# Substitutions in an antibody Fv against an M67 family peptidase

The target is a bacterial M67 family peptidase: MIEIPKNIYEEMISYVRSKLPNEACGILAGTDNCVKRIYKMRNVDESPESYLMDPHEQIRVMKDIRENDMKMLAIFHSHPYTPARPSEKDINMAFYDDVHYIIISFMTNIPDVKAFKIIEKTTTMEKIIIKD

The starting Fv, numbered sequentially along each chain: VH: DVQLQESGPSLVKPSQTLSLTCSVTGDSSSVYLWSWIRKFPGNRLEYMGYVNDGDDTFYNPSLKSRISITRDTSKNQYYLDLNSVTTEDTATYYCANGIQGYWGQGTLVTVSA VL: DIVLTQSPATLSVTPGNSVSLSCRASQSVSSRLHWYQQKSHESPRLLIKAAGYLQSGIPSRFSGSGSGTDFTLSINSVETEDFGMYFCQQVYSKNSTFGGGTKLEIK

In silico complex, binder last:
């Protein structure tokens, strides 16, 4: 499971919504499964069906995470037109066993947000806890 | 429930600017991609463009020099301006949420001298 | 522009029979194709998102399939309220485009 402060959760939703119809992406970092910081990442694909985080931004973000005694807890991205579940491409590109993959879907009127662990191409749904 | 409603003139003279308003009522928080689409006589549909929540715009290249799409979130409204119209711009104009697939009722605009 | 070609232009059917409507794209649009129904004097109604995701409130006799360039909307056991125009739309590109439509009419 992953705990996300309400303000960070709302900021994540607002960010990915502002990039529609393209997919948007980013990183959530913190300690002990508790998110403390959001990193809004540029999607270099600029596409409604795929994302790739800017490699230079990713290097800078990982340094900042380490320097603040945090770890990467989640990678998030959005699905403008499809459900909140990992695509085959998402599964094939999941290189981190110990990270939550968060998907925000705009297929429904209210955004649907789900978290997953992806280990050896097997997906398991994970609980999101929103903290006030 | 969300509803989209177009308003504006039904008749515009050639060379003038066509200006339409889309009013959003109900659950307006579910409208994310503020789009305009038109339907010509003969049932041909044309996607005109959008503005998103980040104020990024896209305009159909065939219209790019003539079109502007803007929004006013405090009024739950967004707008179409189409400059220098001709009789070929006669169509039924729809506002729509391009992500959720909600369309307004449509308004016929005739361009005629 | 990505051109969507719908066929047939008109399809006459007796209620109770099943039909398939075709939409072909000039280049791959992956699965990013929507289907709409538009009856006379009504606004378009979204039936299917992203090739195969049936929308809430749409009867289960409607289904969609395909990817890449070839897409099909199927109506199992057509009912009288199903007559009207059907359009496909690609949302693969920001420059979205529509097909020319298929008119479904009573035989």
């Amino acid at each position: 499971m992953i705990e996300i402060p309400k303000n960070i959760y709302e900021e994540m939703i607002s960010y990915v919504r502002s990039k529609l119809p393209n997919e948007a992406c980013g990183i959530l970092a913190g300690t002990d499964n508790c998110v403390k910081r959001i990193y809004k990442m540029r999607n270099v694909d600029e596409s409604p069906e795929s994302y790739l985080m800017d490699p230079h931004e990713q290097i800078r973000v990982m340094k900042d995470i380490r320097e603040n005694d945090m770890k990467m807890l989640a990678i998030f991205h959005s699905h403008p037109y499809t459900p909140a579940r990992p695509s085959e491409k998402d599964i094939n590109m999941a290189f981190y066993d110990d990270v939550h993959y968060i998907i925000i879907s705009f297929m429904t009127n209210i955004p649907d947000v789900k978290a997953f662990k992806i280990i050896e191409k097997t997906t398991t749904m994970e609980k999101i806890i929103i903290k006030d | 429930d969300v509803q989209l409603q177009e308003s504006g003139p039904s008749l515009v003279k050639p060379s003038q600017t066509l200006s339409l308003t889309c009013s959003v009522t109900g659950d307006s928080s579910s409208v994310y991609l503020w789009s305009w689409i038109r339907k010509f006589p003969g049932n041909r549909l044309e996607y005109m463009g959008y503005v998103n929540d980040g104020d990024d715009t896209f305009y159909n290249p065939s219209l790019k020099s003539r079109i502007s799409i803007t929004r006013d979130t405090s009024k739950n409204q967004y707008y179409l301006d189409l400059n220098s119209v001709t009789t070929e711009d006669t169509a039924t104009y729809y506002c729509a949420n391009g992500i959720q697939g909600y369309w307004g009722q449509g308004t016929l605009v005739t361009v005629s001298a | 522009d990505i051109v969507l070609t719908q066929s047939p232009a008109t399809l006459s059917v007796t209620p109770g029979n099943s039909v398939s409507l075709s939409c072909r794209a000039s280049q791959s649009v992956s699965s990013r194709l929507h289907w709409y129904q538009q009856k006379s004097h009504e606004s378009p109604r979204l039936l299917i998102k992203a090739a195969g995701y049936l929308q809430s409130g749409i009867p289960s006799r409607f289904s969609g399939s395909g990817s890449g360039t070839d897409f099909t909307l199927s109506i199992n056991s057509v009912e009288t309220e199903d007559f009207g125009m059907y359009f496909c739309q690609q949302v693969y590109s920001k420059n979205s485009t529509f097909g020319g439509g298929t008119k479904l009419e009573i035989k």

All structures and binding changes described here are computed predictions, and none has been measured.

## VH N52D and VH Y102T

The starting design is the first reference. Its VH Asn52 hydrogen-bonds to the backbone of target Ser18 and Leu20, while VH Tyr102 rests against target Asn109 and hydrogen-bonds to it. With N52D and Y102T in place, the binder is predicted to fall far short of the reference.

No reliable binding pose emerges. Aspartate cannot donate hydrogen bonds as asparagine does, which may matter beside backbone carbonyls, but either substitution could be responsible.

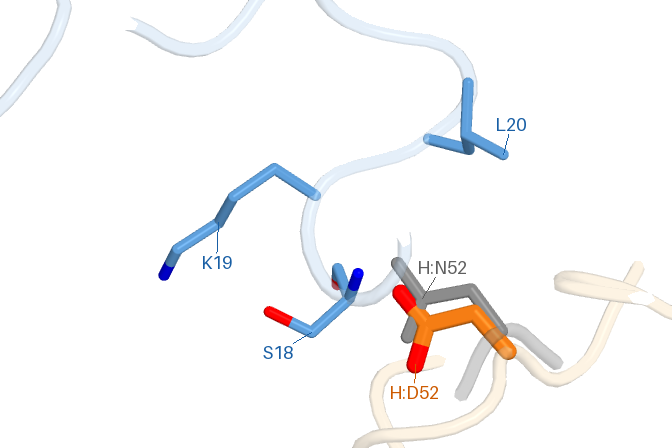
VH N52D overlaid on the reference pose, with the old side chain gray, the new one orange, and target Ser18, Lys19 and Leu20 blue. In every panel, a dashed line is a polar contact in that particular model; only those that persist from model to model count as bonds in the text.

## VH S30Y

VH Ser30 only grazes target Asn109. For the S30Y candidate, the predicted result is parity with the reference, which stays unchanged.

The tyrosine lies against target Asn109 and Ile110, while VH Gln100 loses its hydrogen bond to the Asn109 backbone. The gain and loss may cancel.

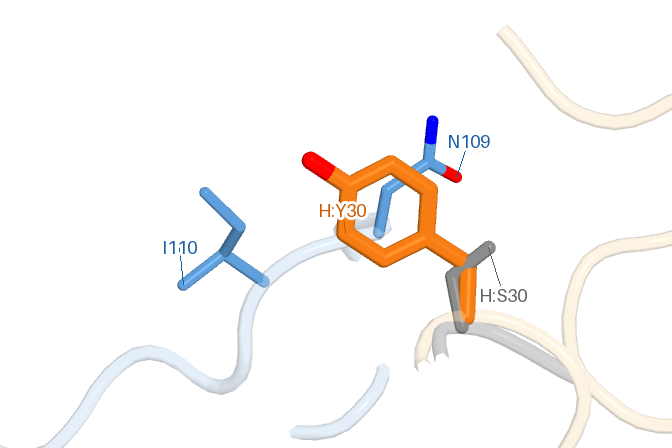
VH S30Y with target Asn109 and Ile110.

## VH N52S

This substitution shortens VH Asn52, the partner of the target backbone at Ser18 and Leu20. Introduce N52S and what you get is a decline in predicted binding.

Serine makes only faint contact with those residues, and VH Gln100 again loses its bond to target Asn109. The hydroxyl probably cannot reach as far as the amide.

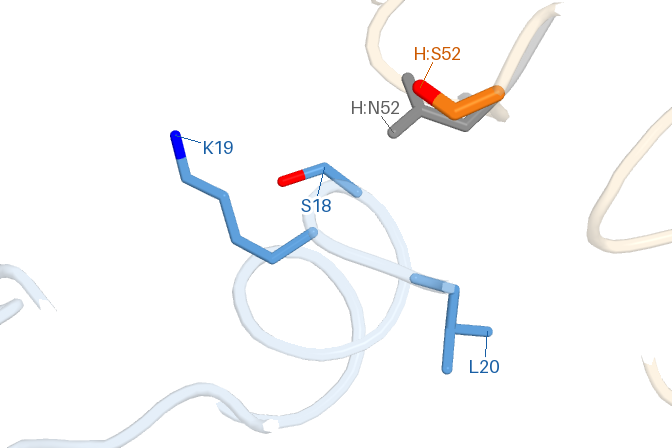
VH N52S with target Ser18, Lys19 and Leu20.

## VL Y53R and VL Y92F

VL Tyr53 sits against target Pro83 and Met107, and VL Tyr92 against target Glu49. Here is the call for Y53R with Y92F: predicted binding is down.

VL Phe92 keeps the Glu49 contact. VL Arg53 still meets Met107, but leaves Pro83 and brings a positive charge near target Arg85. VH Ser29 and Val31 gain backbone hydrogen bonds to target Arg17, while VL His34 parts from target Tyr81 and VH Gln100 loses its bond to target Asn109. Charge repulsion is a plausible cause, though it is not isolated.

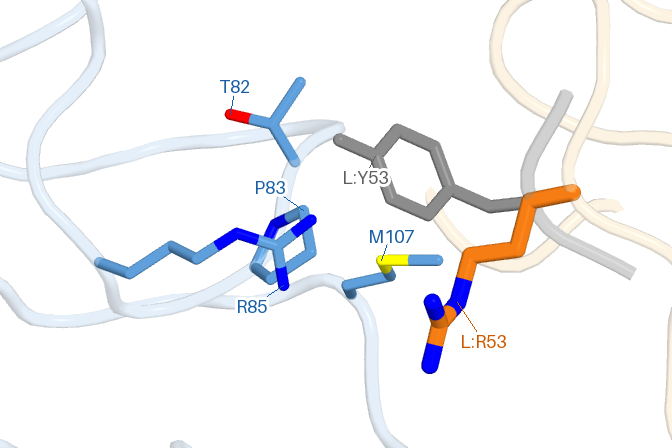
VL Y53R with target Thr82, Pro83, Arg85 and Met107.

## VH Y50H and VH N52D

VH Tyr50 leans on target Pro21, next to where VH Asn52 holds the target backbone. Scoring Y50H with N52D suggests much poorer binding in the modelled complex.

The Fv cannot be placed with confidence. A second large loss involving N52D casts suspicion on the aspartate, although the smaller, more polar histidine may also cover the proline less well.

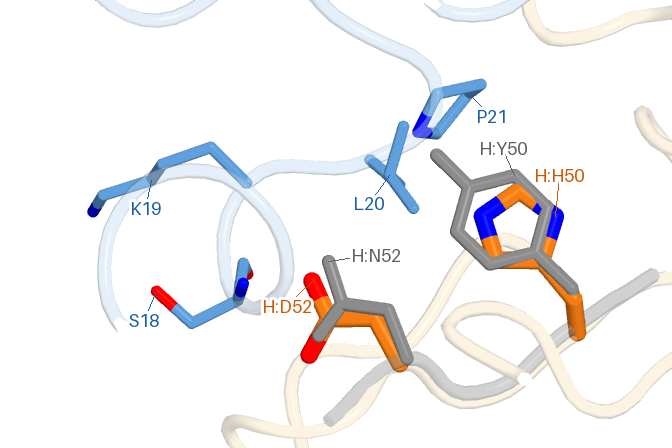
VH N52D and Y50H overlaid on the reference pose, with target Ser18, Lys19, Leu20 and Pro21.

## VL K49M and VL Y53L

VL Lys49, a framework residue, hydrogen-bonds to the backbone of target Met107, and VL Tyr53 covers target Pro83 and Met107. With K49M and Y53L in place, the binder is expected to underperform the reference by a wide margin.

The pose is too uncertain to give contacts. Methionine removes a hydrogen-bond donor and leucine removes a flat ring, and either change could unsettle this patch.

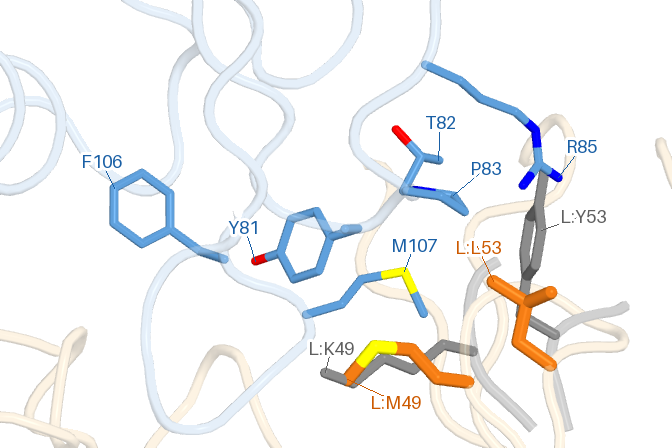
VL Y53L and K49M with target Tyr81, Thr82, Pro83, Arg85, Phe106 and Met107.

## VH D56S and VH Q100V

VH Asp56 brushes target Ser18, whereas VH Gln100 in CDR-H3 hydrogen-bonds to the backbone of target Phe106, Thr108 and Asn109. For the candidate carrying D56S and Q100V, the computed result is a large loss relative to the reference.

No dependable pose is found. Valine's side chain cannot bond to that loop, making Q100V the likelier cause, though D56S may contribute.

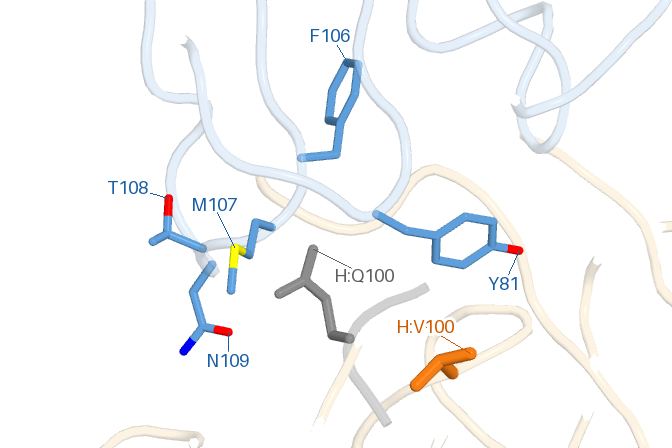
VH Q100V overlaid on the reference pose, with target Tyr81, Phe106, Met107, Thr108 and Asn109.

## VH S30G and VH G54R

VH Ser30 and Gly54 lie at the rim, just within reach of target Asn109 and Ser18, respectively. Introduce S30G and G54R and what you get is a steep decline in predicted binding.

The Fv adopts a different pose. VH Arg54 hydrogen-bonds to the backbone of target Met72, lies on Tyr96 and forms a salt bridge with Asp98. VH Gly30 skims target Ile59, Met62, Lys63 and Arg66. The bulky arginine may not fit the original arrangement, and its attractive new contacts do not amount to a better interface.

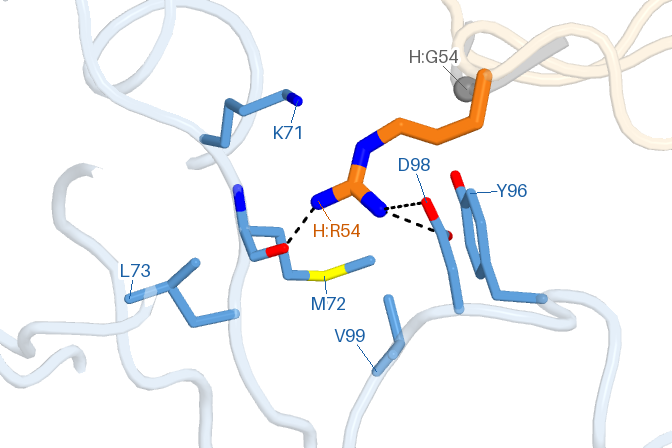
VH G54R with the reference binder overlaid on the new pose, beside target Lys71, Met72, Leu73, Tyr96, Asp98 and Val99.

## VH Y50V and VH I99V

VH Tyr50 touches target Pro21, and VH Ile99 nestles among target Leu20, Pro21, Pro80, Tyr81 and Phe106. Here is the call for Y50V with I99V: modelled binding is down.

VH Val50 has no consistent contact, and VH Val99 retains only Tyr81 and Phe106. Other contacts shift, including a new salt bridge from VL Arg32 to target Glu23 and a lost bond from VL Ser30 to target Glu49. The smaller side chains probably leave the hydrophobic patch underfilled.

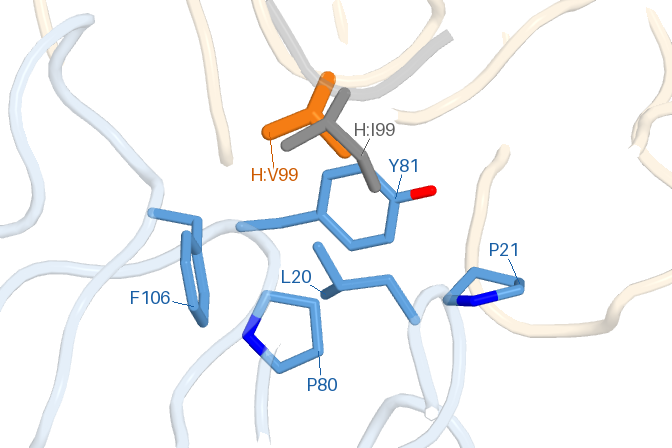
VH I99V with target Leu20, Pro21, Pro80, Tyr81 and Phe106.

## VH N52Q and VH D53G

VH Asn52 bonds to the target backbone at Ser18 and Leu20, and VH Asp53 forms a salt bridge with target Arg17. Scoring N52Q with D53G suggests far poorer predicted binding.

The candidate has no trustworthy pose. Glutamine may carry the amide too far, while glycine removes the charge partner of Arg17 and may loosen CDR-H2. These effects cannot be separated.

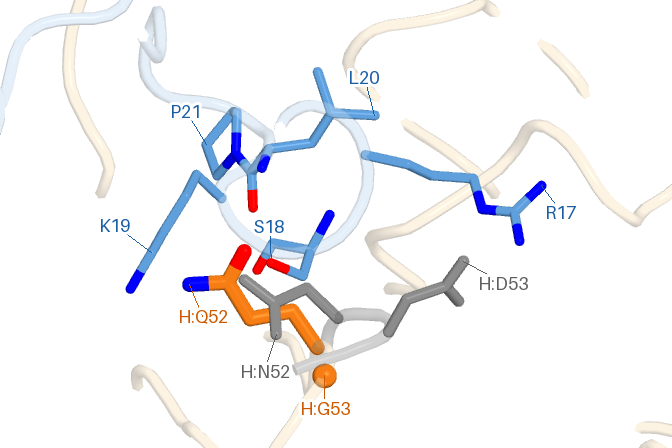
VH N52Q and D53G overlaid on the reference pose, with target Arg17, Ser18, Lys19, Leu20 and Pro21.

## VH S29K and VL V91I

VH Ser29 makes glancing contact with target Arg17, and VL Val91 presses against target Tyr81. With S29K and V91I in place, the binder is predicted to underperform the reference.

The new residues keep the same contacts, which leaves the loss unexplained. A positive charge near Arg17 and crowding at Tyr81 are both possibilities.

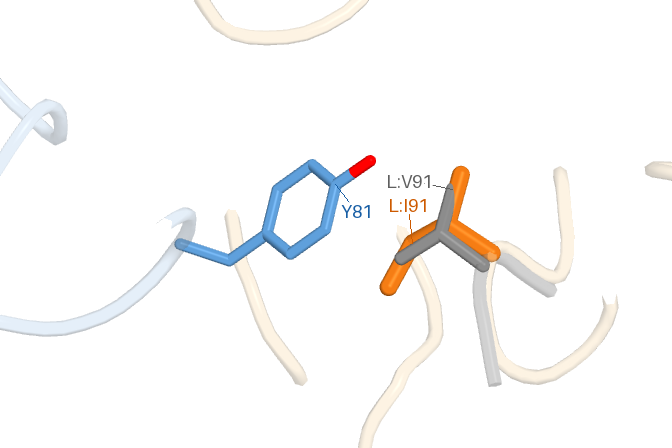
VL V91I with target Tyr81.

## VL S30H and VL H34I

In CDR-L1, VL Ser30 hydrogen-bonds to target Glu49 and VL His34 abuts target Tyr81. For the candidate with S30H and H34I, the predicted result is a loss relative to the reference.

VL His30 touches Glu49 without the hydrogen bond, and VL Ile34 has no stable contact. Despite gains at VH Ser29 and Gln100, VH Ile99 loses target Leu20, Pro21 and Pro80. The substitutions may therefore alter how the whole Fv sits on the hydrophobic patch.

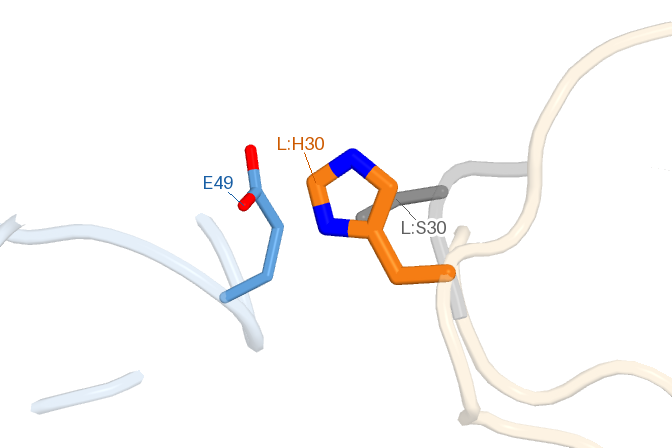
VL S30H with target Glu49.

## VH Q100N and VL S96H

VH Gln100 bonds to the backbone of target Phe106, Thr108 and Asn109, while VL Ser96 in CDR-L3 has no lasting target contact. Introduce Q100N and S96H and what you get is an improvement in predicted binding. This candidate becomes the reference.

VH Asn100 keeps the bonds to Phe106 and Thr108, and VL His96 reaches target Pro21. The backbones of VH Ser29 and Val31 now bond to target Arg17, and VH Tyr32 bonds to the target backbone at Thr108. Covering more of Pro21 while retaining an amide at VH 100 plausibly helps, but neither substitution can be credited alone.

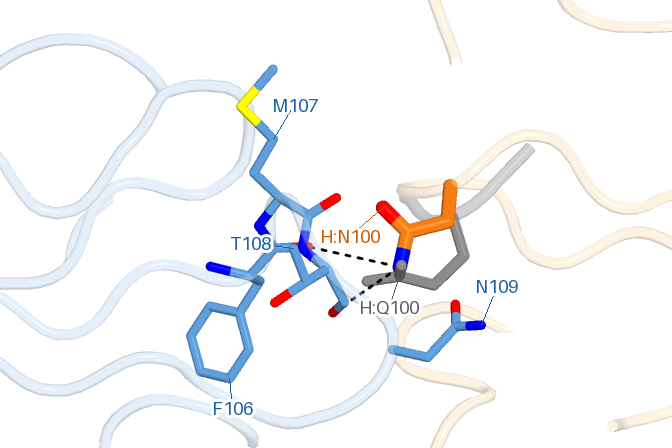
VH Q100N with target Phe106, Met107, Thr108 and Asn109.

## VL S30G

This substitution removes the side chain of VL Ser30, which hydrogen-bonds to target Glu49. Here is the call for S30G: predicted binding is up, and the glycine joins the reference.

VL Gly30 hardly meets Glu49, but the backbone of VL Ser31 now hydrogen-bonds to it. Glycine may let the loop turn its backbone toward the acid.

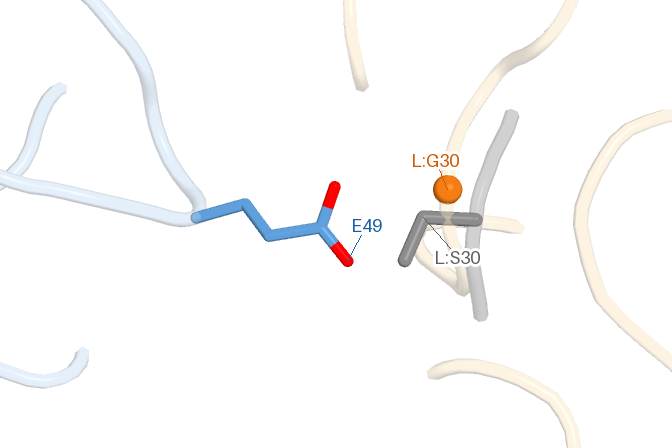
VL S30G with target Glu49.

## VL R32A and VL K49R

In the current reference, VL Arg32 forms a salt bridge with target Glu49, lies against Glu49 and Tyr81, and bonds to the Pro48 backbone. VL Lys49 touches target Tyr81 and bonds to the Met107 backbone. Scoring R32A with K49R suggests better predicted binding, and both substitutions are carried forward.

VL Ala32 sits against Glu49 and hydrogen-bonds to it through its own backbone. VL Arg49 bonds to the Tyr81 backbone and lies along Met107, while VH Asn100 loses its bond to target Thr108. A close backbone fit around Glu49 may outweigh an exposed salt bridge, although the gain could equally come from K49R.

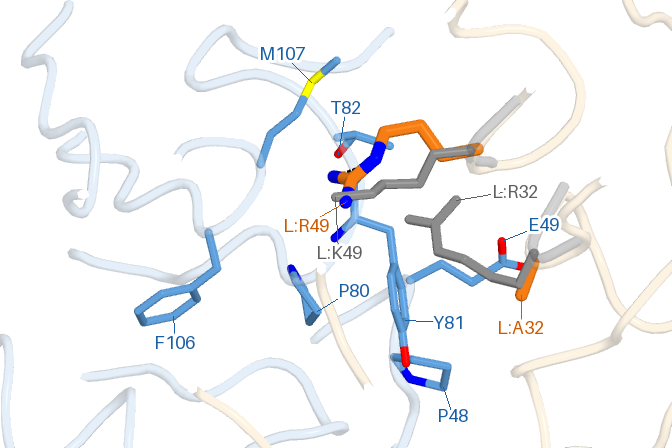
VL R32A and K49R with target Pro48, Glu49, Pro80, Tyr81, Thr82, Phe106 and Met107.

## VH V31L and VL V91N

The backbone of VH Val31 bonds to target Arg17, and VL Val91 contacts target Tyr81. With V31L and V91N in place, the binder is predicted to trail far behind the reference.

No convincing pose remains. Polar asparagine may suit the Tyr81 ring poorly, or the longer leucine may disturb CDR-H1.

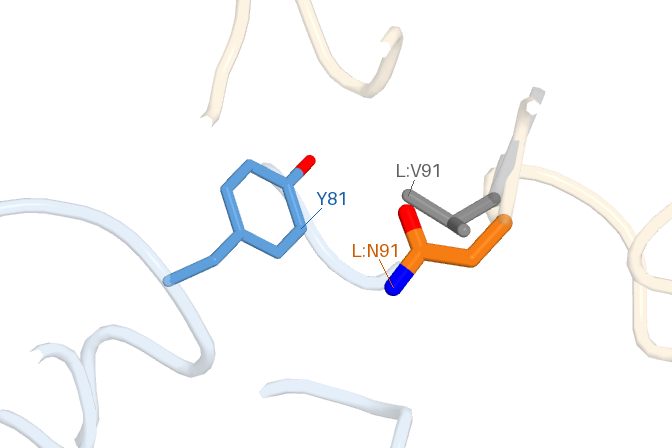
VL V91N with target Tyr81.

## The design with VH Q100N and VL S30G, R32A, K49R and S96H

The best design carries these five substitutions. It is predicted to bind far better than the starting Fv, and its interface is modelled with confidence.

Its sequence is: VH: DVQLQESGPSLVKPSQTLSLTCSVTGDSSSVYLWSWIRKFPGNRLEYMGYVNDGDDTFYNPSLKSRISITRDTSKNQYYLDLNSVTTEDTATYYCANGINGYWGQGTLVTVSA VL: DIVLTQSPATLSVTPGNSVSLSCRASQSVGSALHWYQQKSHESPRLLIRAAGYLQSGIPSRFSGSGSGTDFTLSINSVETEDFGMYFCQQVYSKNHTFGGGTKLEIK

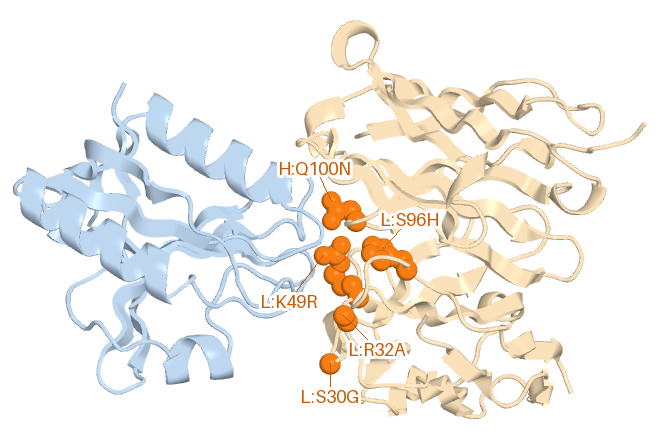
The whole final complex, with the target pale blue, the binder pale orange and the substituted side chains as orange spheres.

## What the predictions favor

The predictions favor a well-covered hydrophobic patch at target Leu20, Pro21, Pro80, Tyr81 and Phe106. VH Ile99 spans it, and VH Tyr32 adds a ring at its edge while bonding to the target backbone from Thr108 to Ile110. VH Leu33, VH Tyr50 and VL His96 surround Pro21, and VL His34 and Val91 meet Tyr81. Candidates that replace either of the last two fare worse, though always alongside another substitution.

Around the patch, they favor asparagine at VH 52 for the target backbone, aspartate at VH 53 for target Arg17, an aromatic ring at VL 53 for target Pro83 and Met107, and a long hydrogen-bond donor at VL 49. Small residues at VL 30 and 32 appear to let the CDR-L1 backbone engage target Glu49. An amide is the best-supported choice at VH 100, although Asn100 is not among the final design's main contacts. VH 30 accepts tyrosine without benefit.

The predictions argue against replacing VH Asn52, the only caution backed by a single substitution. Paired substitutions also count against shrinking VH Tyr50 and Ile99, putting a bulky residue at VH 54, making VL 91 polar, and bringing positive charge near target Arg85.